Biochemist: The site on bacterial elongation factor Ts mixes acidic and basic side chains with aromatic and aliphatic ones. How does an antibody Fv complement such a patchwork?

The target sequence is MAGITAAMVKELREMTGAGPLDCKKALEENDGDLQKAAEYLREKGIAKAQKKLGKGRTMNEGVVEVYQHFNKRLAVIVEVNCETDFVANTDQFQSFAKDVALHISSMRPHYVKREDVPADKLEYERNLQLRAEDLEGKPENIKEKIVEGRLDKWFKDIVLMEQEFLKDDSKTIAQLLEETVAAIGESVQISRFSVFALGEDDEDAGEEE

The starting Fv is VH: EVQLVESGGGLIQPGGSLRLSCAASGLYVDLFRMHWVRQAPGKGLEWVSVLTVEGDAYYADSVKGRFTISRNNSKNTLYLQMNSLRAEDTAIYYCARSAGRGEFSWGQGTLVTVSS VL: DIQMTQSPSSVSASVGDRVTITCRASQGIGDKLAWYQQKPGKAPQLLIYAADDRASGVPPRFSGSGSGTDFTLTITSLQPEDFASYYCQQYYNSYSLTFGGGTKVEIK

This is the structural model for those sequences.
Amino acid sequence: MAGITAAMVKELREMTGAGPLDCKKALEENDGDLQKAAEYLREKGIAKAQKKLGKGRTMNEGVVEVYQHFNKRLAVIVEVNCETDFVANTDQFQSFAKDVALHISSMRPHYVKREDVPADKLEYERNLQLRAEDLEGKPENIKEKIVEGRLDKWFKDIVLMEQEFLKDDSKTIAQLLEETVAAIGESVQISRFSVFALGEDDEDAGEEE
Amino acid sequence: EVQLVESGGGLIQPGGSLRLSCAASGLYVDLFRMHWVRQAPGKGLEWVSVLTVEGDAYYADSVKGRFTISRNNSKNTLYLQMNSLRAEDTAIYYCARSAGRGEFSWGQGTLVTVSS
Amino acid sequence: DIQMTQSPSSVSASVGDRVTITCRASQGIGDKLAWYQQKPGKAPQLLIYAADDRASGVPPRFSGSGSGTDFTLTITSLQPEDFASYYCQQYYNSYSLTFGGGTKVEIK
Repeated sequence: MAGITAAMVKELREMTGAGPLDCKKALEENDGDLQKAAEYLREKGIAKAQKKLGKGRTMNEGVVEVYQHFNKRLAVIVEVNCETDFVANTDQFQSFAKDVALHISSMRPHYVKREDVPADKLEYERNLQLRAEDLEGKPENIKEKIVEGRLDKWFKDIVLMEQEFLKDDSKTIAQLLEETVAAIGESVQISRFSVFALGEDDEDAGEEE
Repeated sequence: EVQLVESGGGLIQPGGSLRLSCAASGLYVDLFRMHWVRQAPGKGLEWVSVLTVEGDAYYADSVKGRFTISRNNSKNTLYLQMNSLRAEDTAIYYCARSAGRGEFSWGQGTLVTVSS
Repeated sequence: DIQMTQSPSSVSASVGDRVTITCRASQGIGDKLAWYQQKPGKAPQLLIYAADDRASGVPPRFSGSGSGTDFTLTITSLQPEDFASYYCQQYYNSYSLTFGGGTKVEIK
């Protein structure tokens, strides 16, 4: 605690980009160990990012990322937003946008988030699940509980934020976004996407997108 | 509809080499994790290899150093180059596409027999 | 590599019986476990993913349970079409998948 020097604080600031008071506190909490202090600052940043995702922040910057498959028979356009043009130009943010575009091209979600699913699509799927032959003879309240569980699985198939990430099955796209927010210190949102695949039915790519 | 069609199996002597092909339709092989899984006669399933979307390859210990997974994106085809074949490599070899959540789309398989 | 120990290796059962198959992982894998059914001469078919989630079209007589290292597949009323081989498979490590040794369910 005694012996935290201005030189140590300066070095941690250069390593992390954190403010001098935060760096001094991190060094004090970690007995002057630069690496532990840097990890301390990182862990605090993750907790802050999770709180930011719970708030409706203004996100007017970002990128429109495009993935075009080399044979030109598949393309994906996705809008990924953040708060500032500075973050939009970082390698970290642009890598996230590229990962999301590639993921969409492979996993073909229909919607960004669960609340984007139109009510008529949800009710159509619900009614289809209720007519499943394996539910015949069950009480109505039991059928409804089973179908709600099946709808949860259906959401995880068609909703981008709930899909397992193409490159790392241990996390969802939502979790990848949380990690990105923690790393860059700004709110991030995937706003919308379109998938164009040569020869696919307009009904599949129509108004619901 | 997704279809995976394996070919290139056959009878080979121990120490020989063989290349398996998996022609895909209804999907692009470079947009999914693509796997080889084998099944010896009367035995269970054994994972062999994966090729990631980024092009990184991983192998089961039993084949590491002898087998090479690859793809040709223009032909939409996955390959398994098998060198230094042993009798225990005798199996039906399946090509599989990982669809997330443990879900795989499977081919019909191709038989490799390694025998003197 | 994560080793998957599956038991029993076979079971003889009658239509209507309850069948229980177990699978143990050599380390914790969370819920990243799938169950497959394979009929002779056919490719495997997914039954259960995420330890307890039924794949689309799988009858409710199939259920999975467990997490961490110990997992169970239960067939609550065996039907004629259920006589097949069953495999567990971990996908916790997407780059080093492993299967259990299999369980053959045979008609008594």

Structural biologist: We can take it swap by swap, numbering sequentially along each chain. Every structure and binding change here is a computational prediction, not an observation.

Biochemist: Heavy-chain Tyr28, in CDR-H1, rests against the target's His69, Asn71 and Leu74. Is p.Tyr28Gln likely to harm binding?

Structural biologist: Yes, the predicted loss is large, and the variant cannot be placed reliably on the target. Glutamine probably cannot replace the ring's broad packing surface.

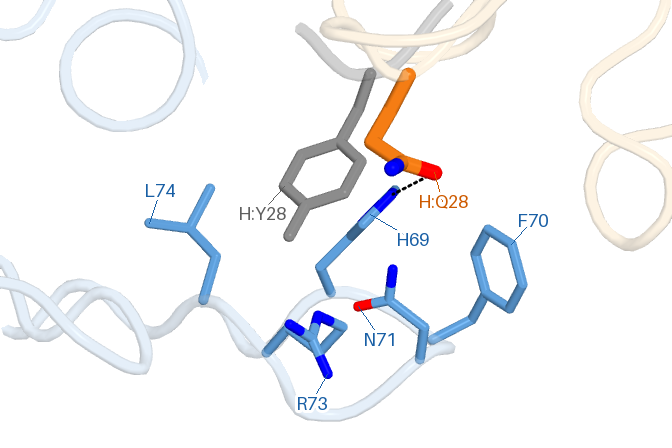
Heavy-chain p.Tyr28Gln near target His69, Asn71 and Leu74, with the old side chain gray, the new one orange and target residues blue. Dashes in these pictures mark polar contacts in a single prediction; the text goes by what most predictions agree on, which may be fewer bonds.

Biochemist: Heavy-chain Phe32, in the same loop, lies against target Ser106. Does p.Phe32His strengthen binding?

Structural biologist: Yes, predicted binding strengthens. Histidine keeps the packing and adds a hydrogen bond to Ser106, so a polar ring seems to suit that serine better. This becomes the parent sequence.

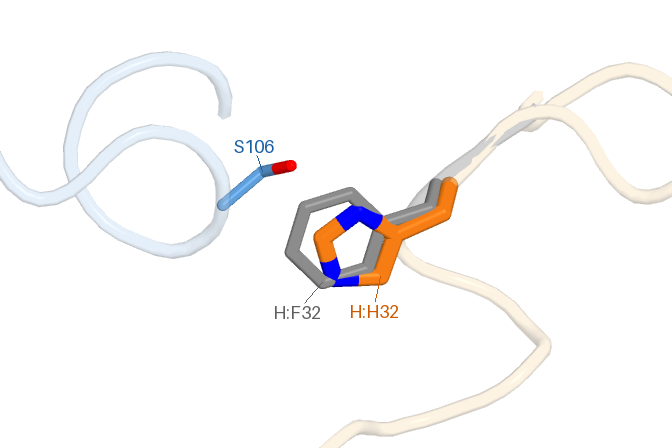
Heavy-chain p.Phe32His beside target Ser106.

Biochemist: Heavy-chain Arg101, in CDR-H3, packs against target Lys156, forms a salt bridge with Asp157 and bonds through its own backbone to Glu164. Does p.Arg101His raise, lower or preserve binding?

Structural biologist: It lowers predicted binding. Histidine keeps the backbone bond and adds packing and a hydrogen bond with Glu164, but loses Lys156 and Asp157. Its shorter, mostly neutral side chain may be the drawback.

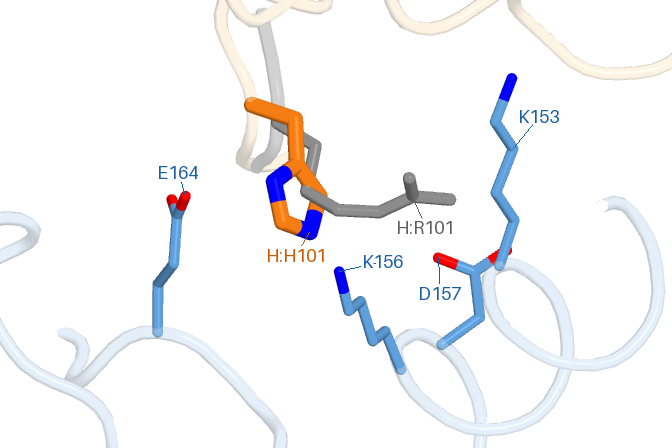
Heavy-chain p.Arg101His with target Lys156, Asp157 and Glu164.

Biochemist: Could heavy-chain p.Arg101Lys, at the same position, weaken the interaction?

Structural biologist: Yes, it likely does. Lysine retains the Asp157 salt bridge but not the Lys156 and Glu164 contacts, and light-chain Tyr95 loses its bond to the target's Lys167 backbone. Charge alone appears insufficient.

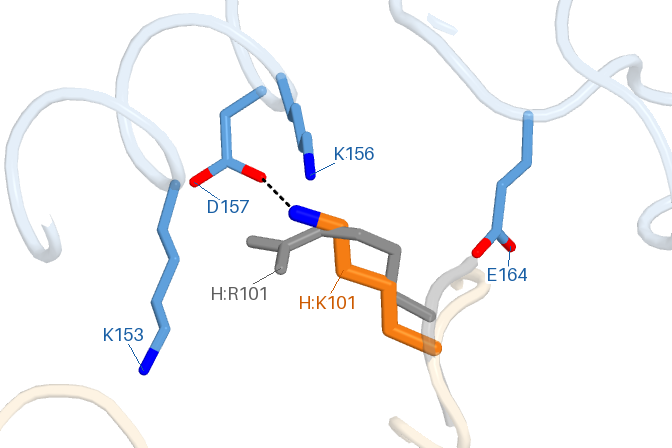
Heavy-chain p.Arg101Lys with target Lys156, Asp157 and Glu164.

Biochemist: Light-chain Lys32, in CDR-L1, pairs with target Glu164. Does p.Lys32Leu improve recognition?

Structural biologist: No, modelled recognition worsens. Leucine touches target Ser170 instead, while heavy-chain Tyr28 loses contact with Asn71 and light-chain Pro60 with Asp134. This acidic loop probably prefers a cation.

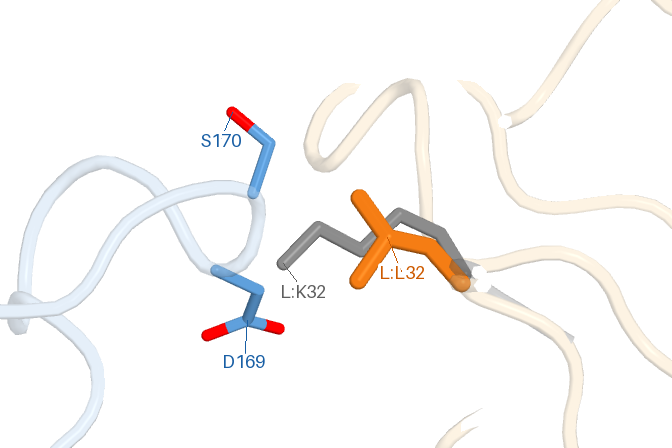
Light-chain p.Lys32Leu near target Asp169 and Ser170, with the old binder overlaid on the new pose.

Biochemist: Back at heavy-chain Arg101, with its three target partners, does the Fv bind better with p.Arg101Met?

Structural biologist: No, it is predicted to bind worse. Only the backbone bond to Glu164 survives, suggesting that a long side chain without the guanidinium group is not enough.

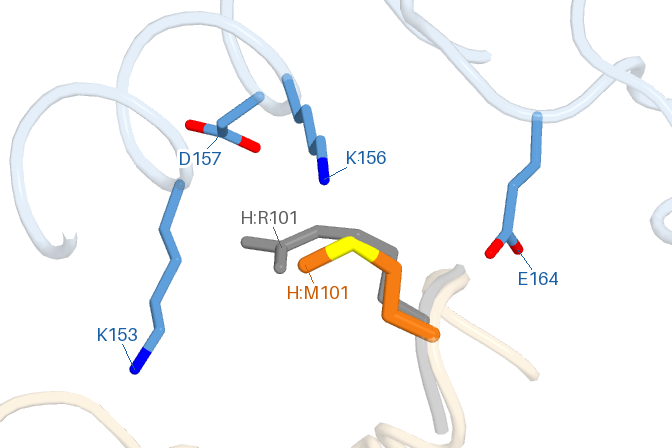
Heavy-chain p.Arg101Met with target Lys156, Asp157 and Glu164.

Biochemist: Heavy-chain Tyr28 covers target His69, Asn71 and Leu74, while light-chain Asp52, in CDR-L2, pairs with Lys153. Is heavy-chain p.Tyr28Thr/light-chain p.Asp52Glu likely to be harmful?

Structural biologist: Yes, predicted binding falls sharply, and no dependable pose emerges. Losing the ring is a plausible cause, given the glutamine variant, but the two swaps cannot be separated.

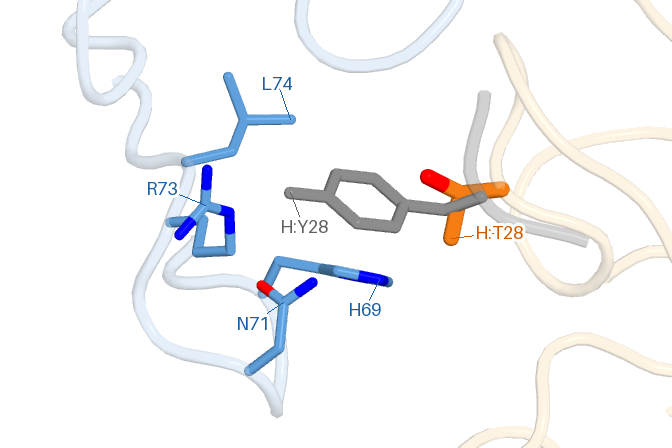
Heavy-chain p.Tyr28Thr near target His69, Asn71 and Leu74.

Biochemist: Heavy-chain Asp30, in CDR-H1, only grazes target His69 and Phe70 in the parent sequence. Does p.Asp30Gln strengthen binding?

Structural biologist: No, computed binding gets weaker. Glutamine settles against His69, and heavy-chain Ser74 gains contact with Phe70, so the contacts do not explain the loss.

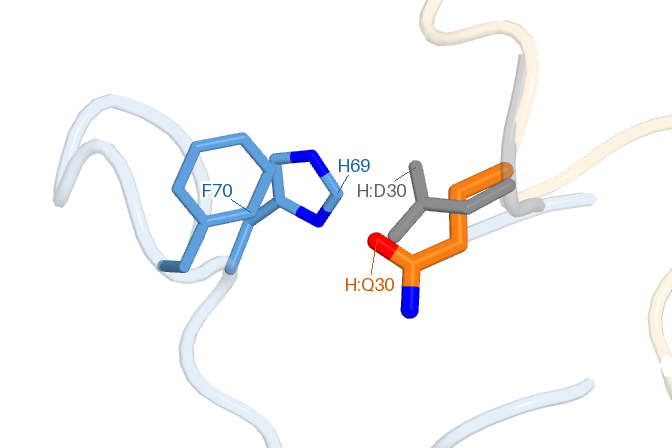
Heavy-chain p.Asp30Gln beside target His69 and Phe70.

Biochemist: Heavy-chain Leu31, in CDR-H1, nestles against target Tyr67 and His69, its backbone bonding to Ser106, and Arg101 still engages Lys156, Asp157 and Glu164. What does heavy-chain p.Leu31Phe/p.Arg101Tyr do to binding?

Structural biologist: It lowers predicted binding greatly, leaving no trustworthy pose. Phenylalanine may crowd the leucine's niche and tyrosine removes a charge, but neither can be blamed individually.

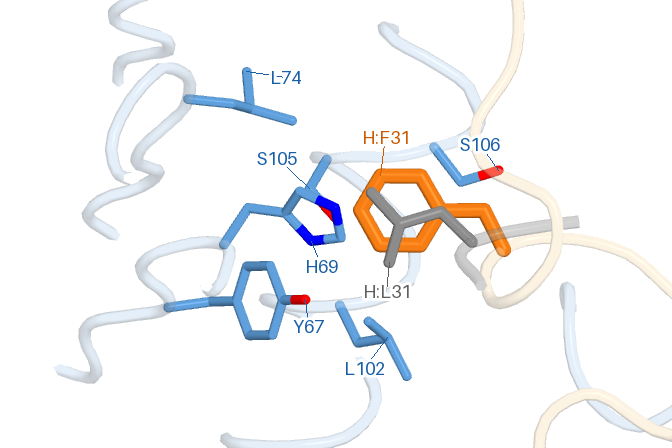
Heavy-chain p.Leu31Phe near target Tyr67, His69 and Ser106.

Biochemist: Heavy-chain Gly55, in CDR-H2, has no stable target contact, and light-chain Lys32 pairs with Glu164. Could heavy-chain p.Gly55Glu/light-chain p.Lys32Arg weaken the interaction?

Structural biologist: Unlikely; the prediction is that it strengthens it. Light-chain Arg32 forms salt bridges with both Glu164 and Asp169, packs against Asp169 and bonds to its backbone. Heavy-chain Glu55 finds no lasting partner. The guanidinium's wider bonding is a plausible explanation, though neither swap is tested alone. Both enter the parent sequence.

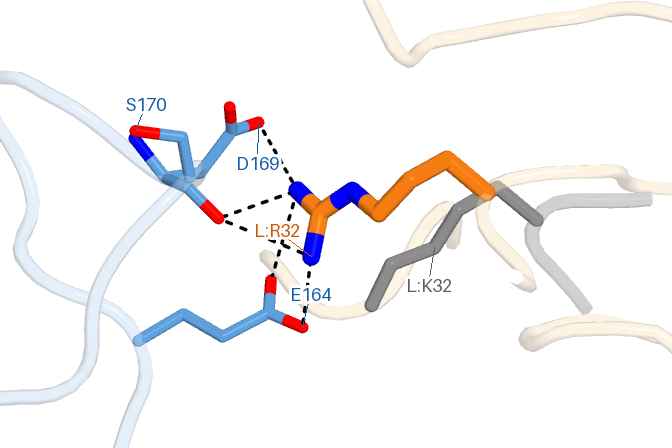
Light-chain p.Lys32Arg with target Glu164, Asp169 and Ser170.

Biochemist: Heavy-chain Arg33, in CDR-H1, pairs with target Asp169 and bonds to the Leu166 backbone. Does p.Arg33Lys improve recognition?

Structural biologist: No, predicted recognition is essentially unaffected. Lysine keeps the salt bridge without the Leu166 bond, so charge may be the main requirement. The parent sequence keeps arginine.

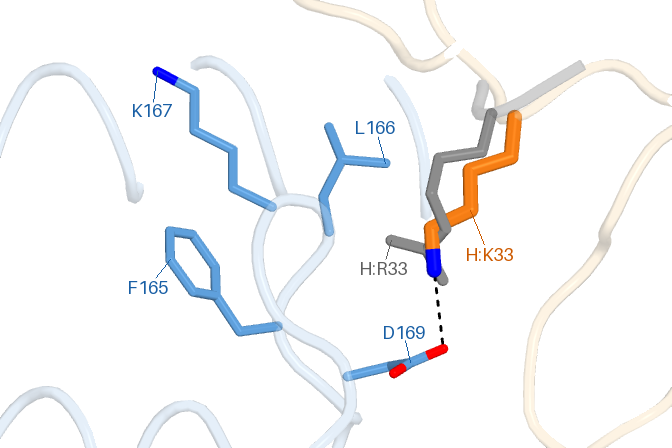
Heavy-chain p.Arg33Lys near target Leu166 and Asp169.

Biochemist: Heavy-chain Asp56, in CDR-H2, makes no persistent target contact. Is binding better with p.Asp56Asn?

Structural biologist: No, it is expected to stay about the same. Asparagine also stays clear of the target, which probably makes the charge unimportant here. The swap is not retained.

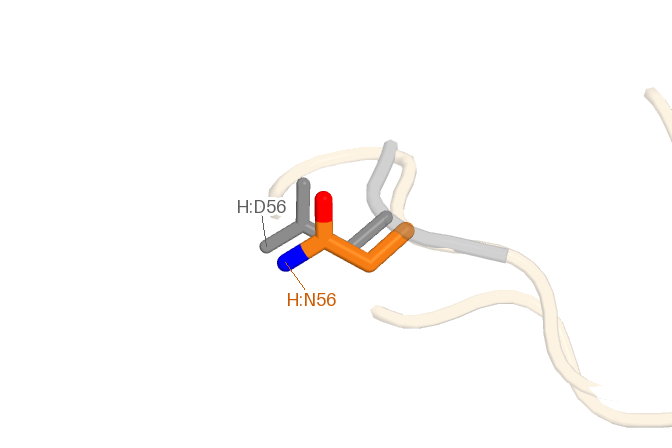
Heavy-chain p.Asp56Asn, with no target residue close enough to draw.

Biochemist: Heavy-chain Ala99, in CDR-H3, just brushes target Met107. Is p.Ala99Leu likely to hurt?

Structural biologist: Yes, predicted binding declines. Leucine likewise only skims Met107, so the contacts offer no explanation. The extra bulk might disturb the loop.

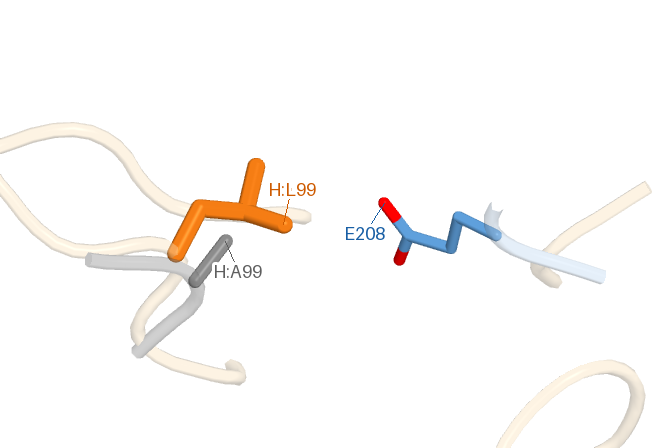
Heavy-chain p.Ala99Leu with target Glu208.

Biochemist: In the current parent sequence, heavy-chain Arg101 lies against target Glu164 and the like-charged Lys156, keeping its backbone bond to Glu164. Does p.Arg101His strengthen binding in this setting?

Structural biologist: No, modelled binding weakens again. Histidine keeps the packing and backbone bond and adds a hydrogen bond to Glu164. In the light chain, Tyr49 gains packing on target Lys153, Asp53 loses it, and Arg54 no longer sits near the like-charged Arg150. These shifts don't clearly account for arginine's advantage.

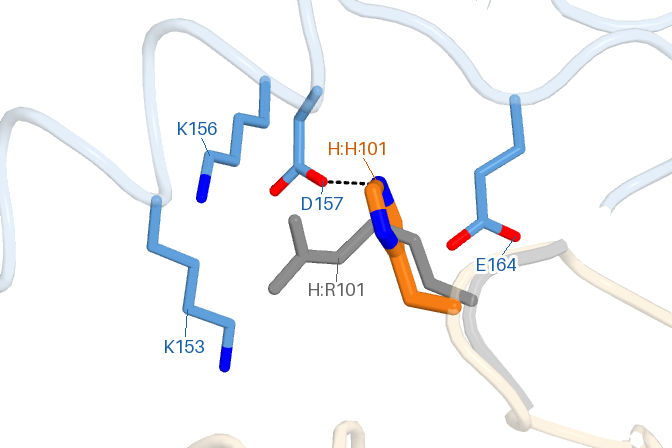
Heavy-chain p.Arg101His in the updated parent sequence, with target Lys153, Lys156, Asp157 and Glu164.

Biochemist: Consider heavy-chain p.Glu103Arg, in CDR-H3, where the glutamate has no regular target partner. Does it raise, lower or preserve binding?

Structural biologist: It raises predicted binding. Arginine forms a salt bridge with target Asp157, so reversing the charge apparently turns an idle position into a partner for that helix. It joins the parent sequence.

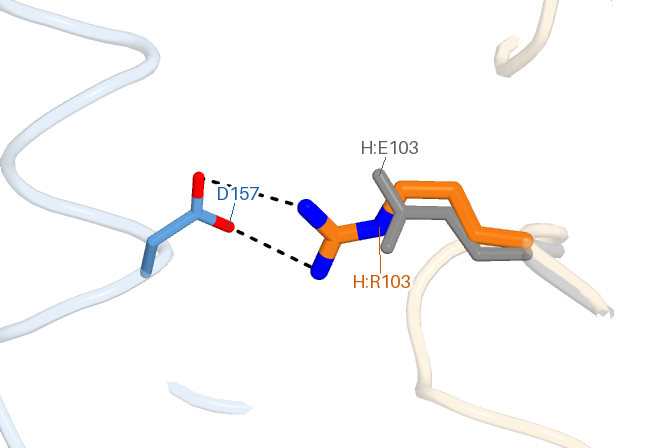
Heavy-chain p.Glu103Arg with target Asp157.

Biochemist: Heavy-chain Glu54, in CDR-H2, leans on target Lys167, while light-chain Gly30, in CDR-L1, has no consistent contact. Could heavy-chain p.Glu54Asp/light-chain p.Gly30Glu weaken the interaction?

Structural biologist: Unlikely; predicted binding stays similar. Heavy-chain Asp54 keeps the packing and forms a salt bridge with Lys167, while light-chain Glu30 gains no partner. The added bridge brings no evident net benefit, and neither swap is kept.

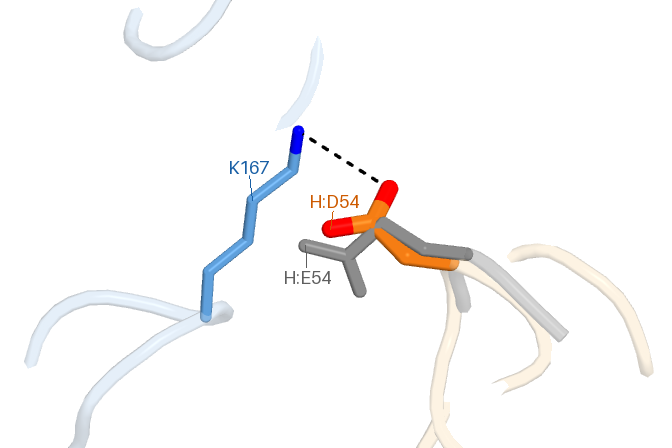
Heavy-chain p.Glu54Asp beside target Lys167.

Biochemist: Which design comes out best overall?

Structural biologist: The one carrying heavy-chain p.Phe32His/p.Gly55Glu/p.Glu103Arg and light-chain p.Lys32Arg. It is predicted to bind far better than the starting Fv, with a confidently modelled interface.

Its sequence is VH: EVQLVESGGGLIQPGGSLRLSCAASGLYVDLHRMHWVRQAPGKGLEWVSVLTVEEDAYYADSVKGRFTISRNNSKNTLYLQMNSLRAEDTAIYYCARSAGRGRFSWGQGTLVTVSS VL: DIQMTQSPSSVSASVGDRVTITCRASQGIGDRLAWYQQKPGKAPQLLIYAADDRASGVPPRFSGSGSGTDFTLTITSLQPEDFASYYCQQYYNSYSLTFGGGTKVEIK

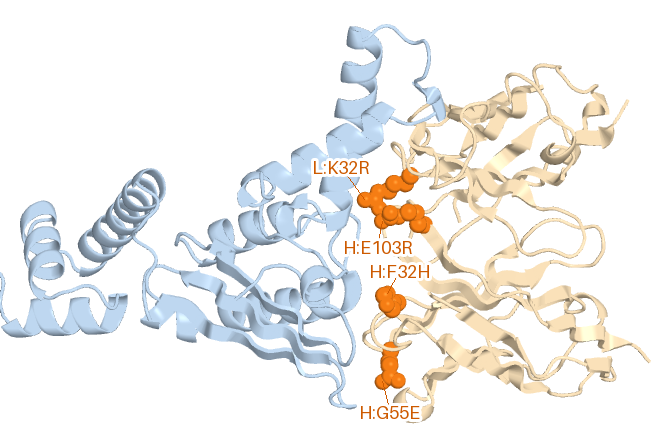
The final complex, with the target pale blue, the binder pale orange and the side chains that differ from the start as orange spheres.

Biochemist: So what does this target want from a binder?

Structural biologist: Around target Tyr67, His69 and Leu74, the predictions favor the packing of heavy-chain Tyr28 and Leu31, with Asp30 alongside, although the leucine is never changed alone. Target Ser106 is suited by a ring that can hydrogen-bond, heavy-chain His32.

The target's acids call for cations: arginine at heavy-chain 101 for Asp157 and Glu164, arginine at heavy-chain 103 for Asp157, a positive side chain at light-chain 32 for Glu164 and Asp169, probably best arginine, and arginine or lysine at heavy-chain 33 for Asp169. Its Lys153 and Lys167 face acids, light-chain Asp53 and heavy-chain Glu54.

The predictions argue against small polar replacements for heavy-chain Tyr28, glutamine at heavy-chain 30, added bulk at heavy-chain 99, leucine at light-chain 32, and giving up heavy-chain Arg101, even for lysine.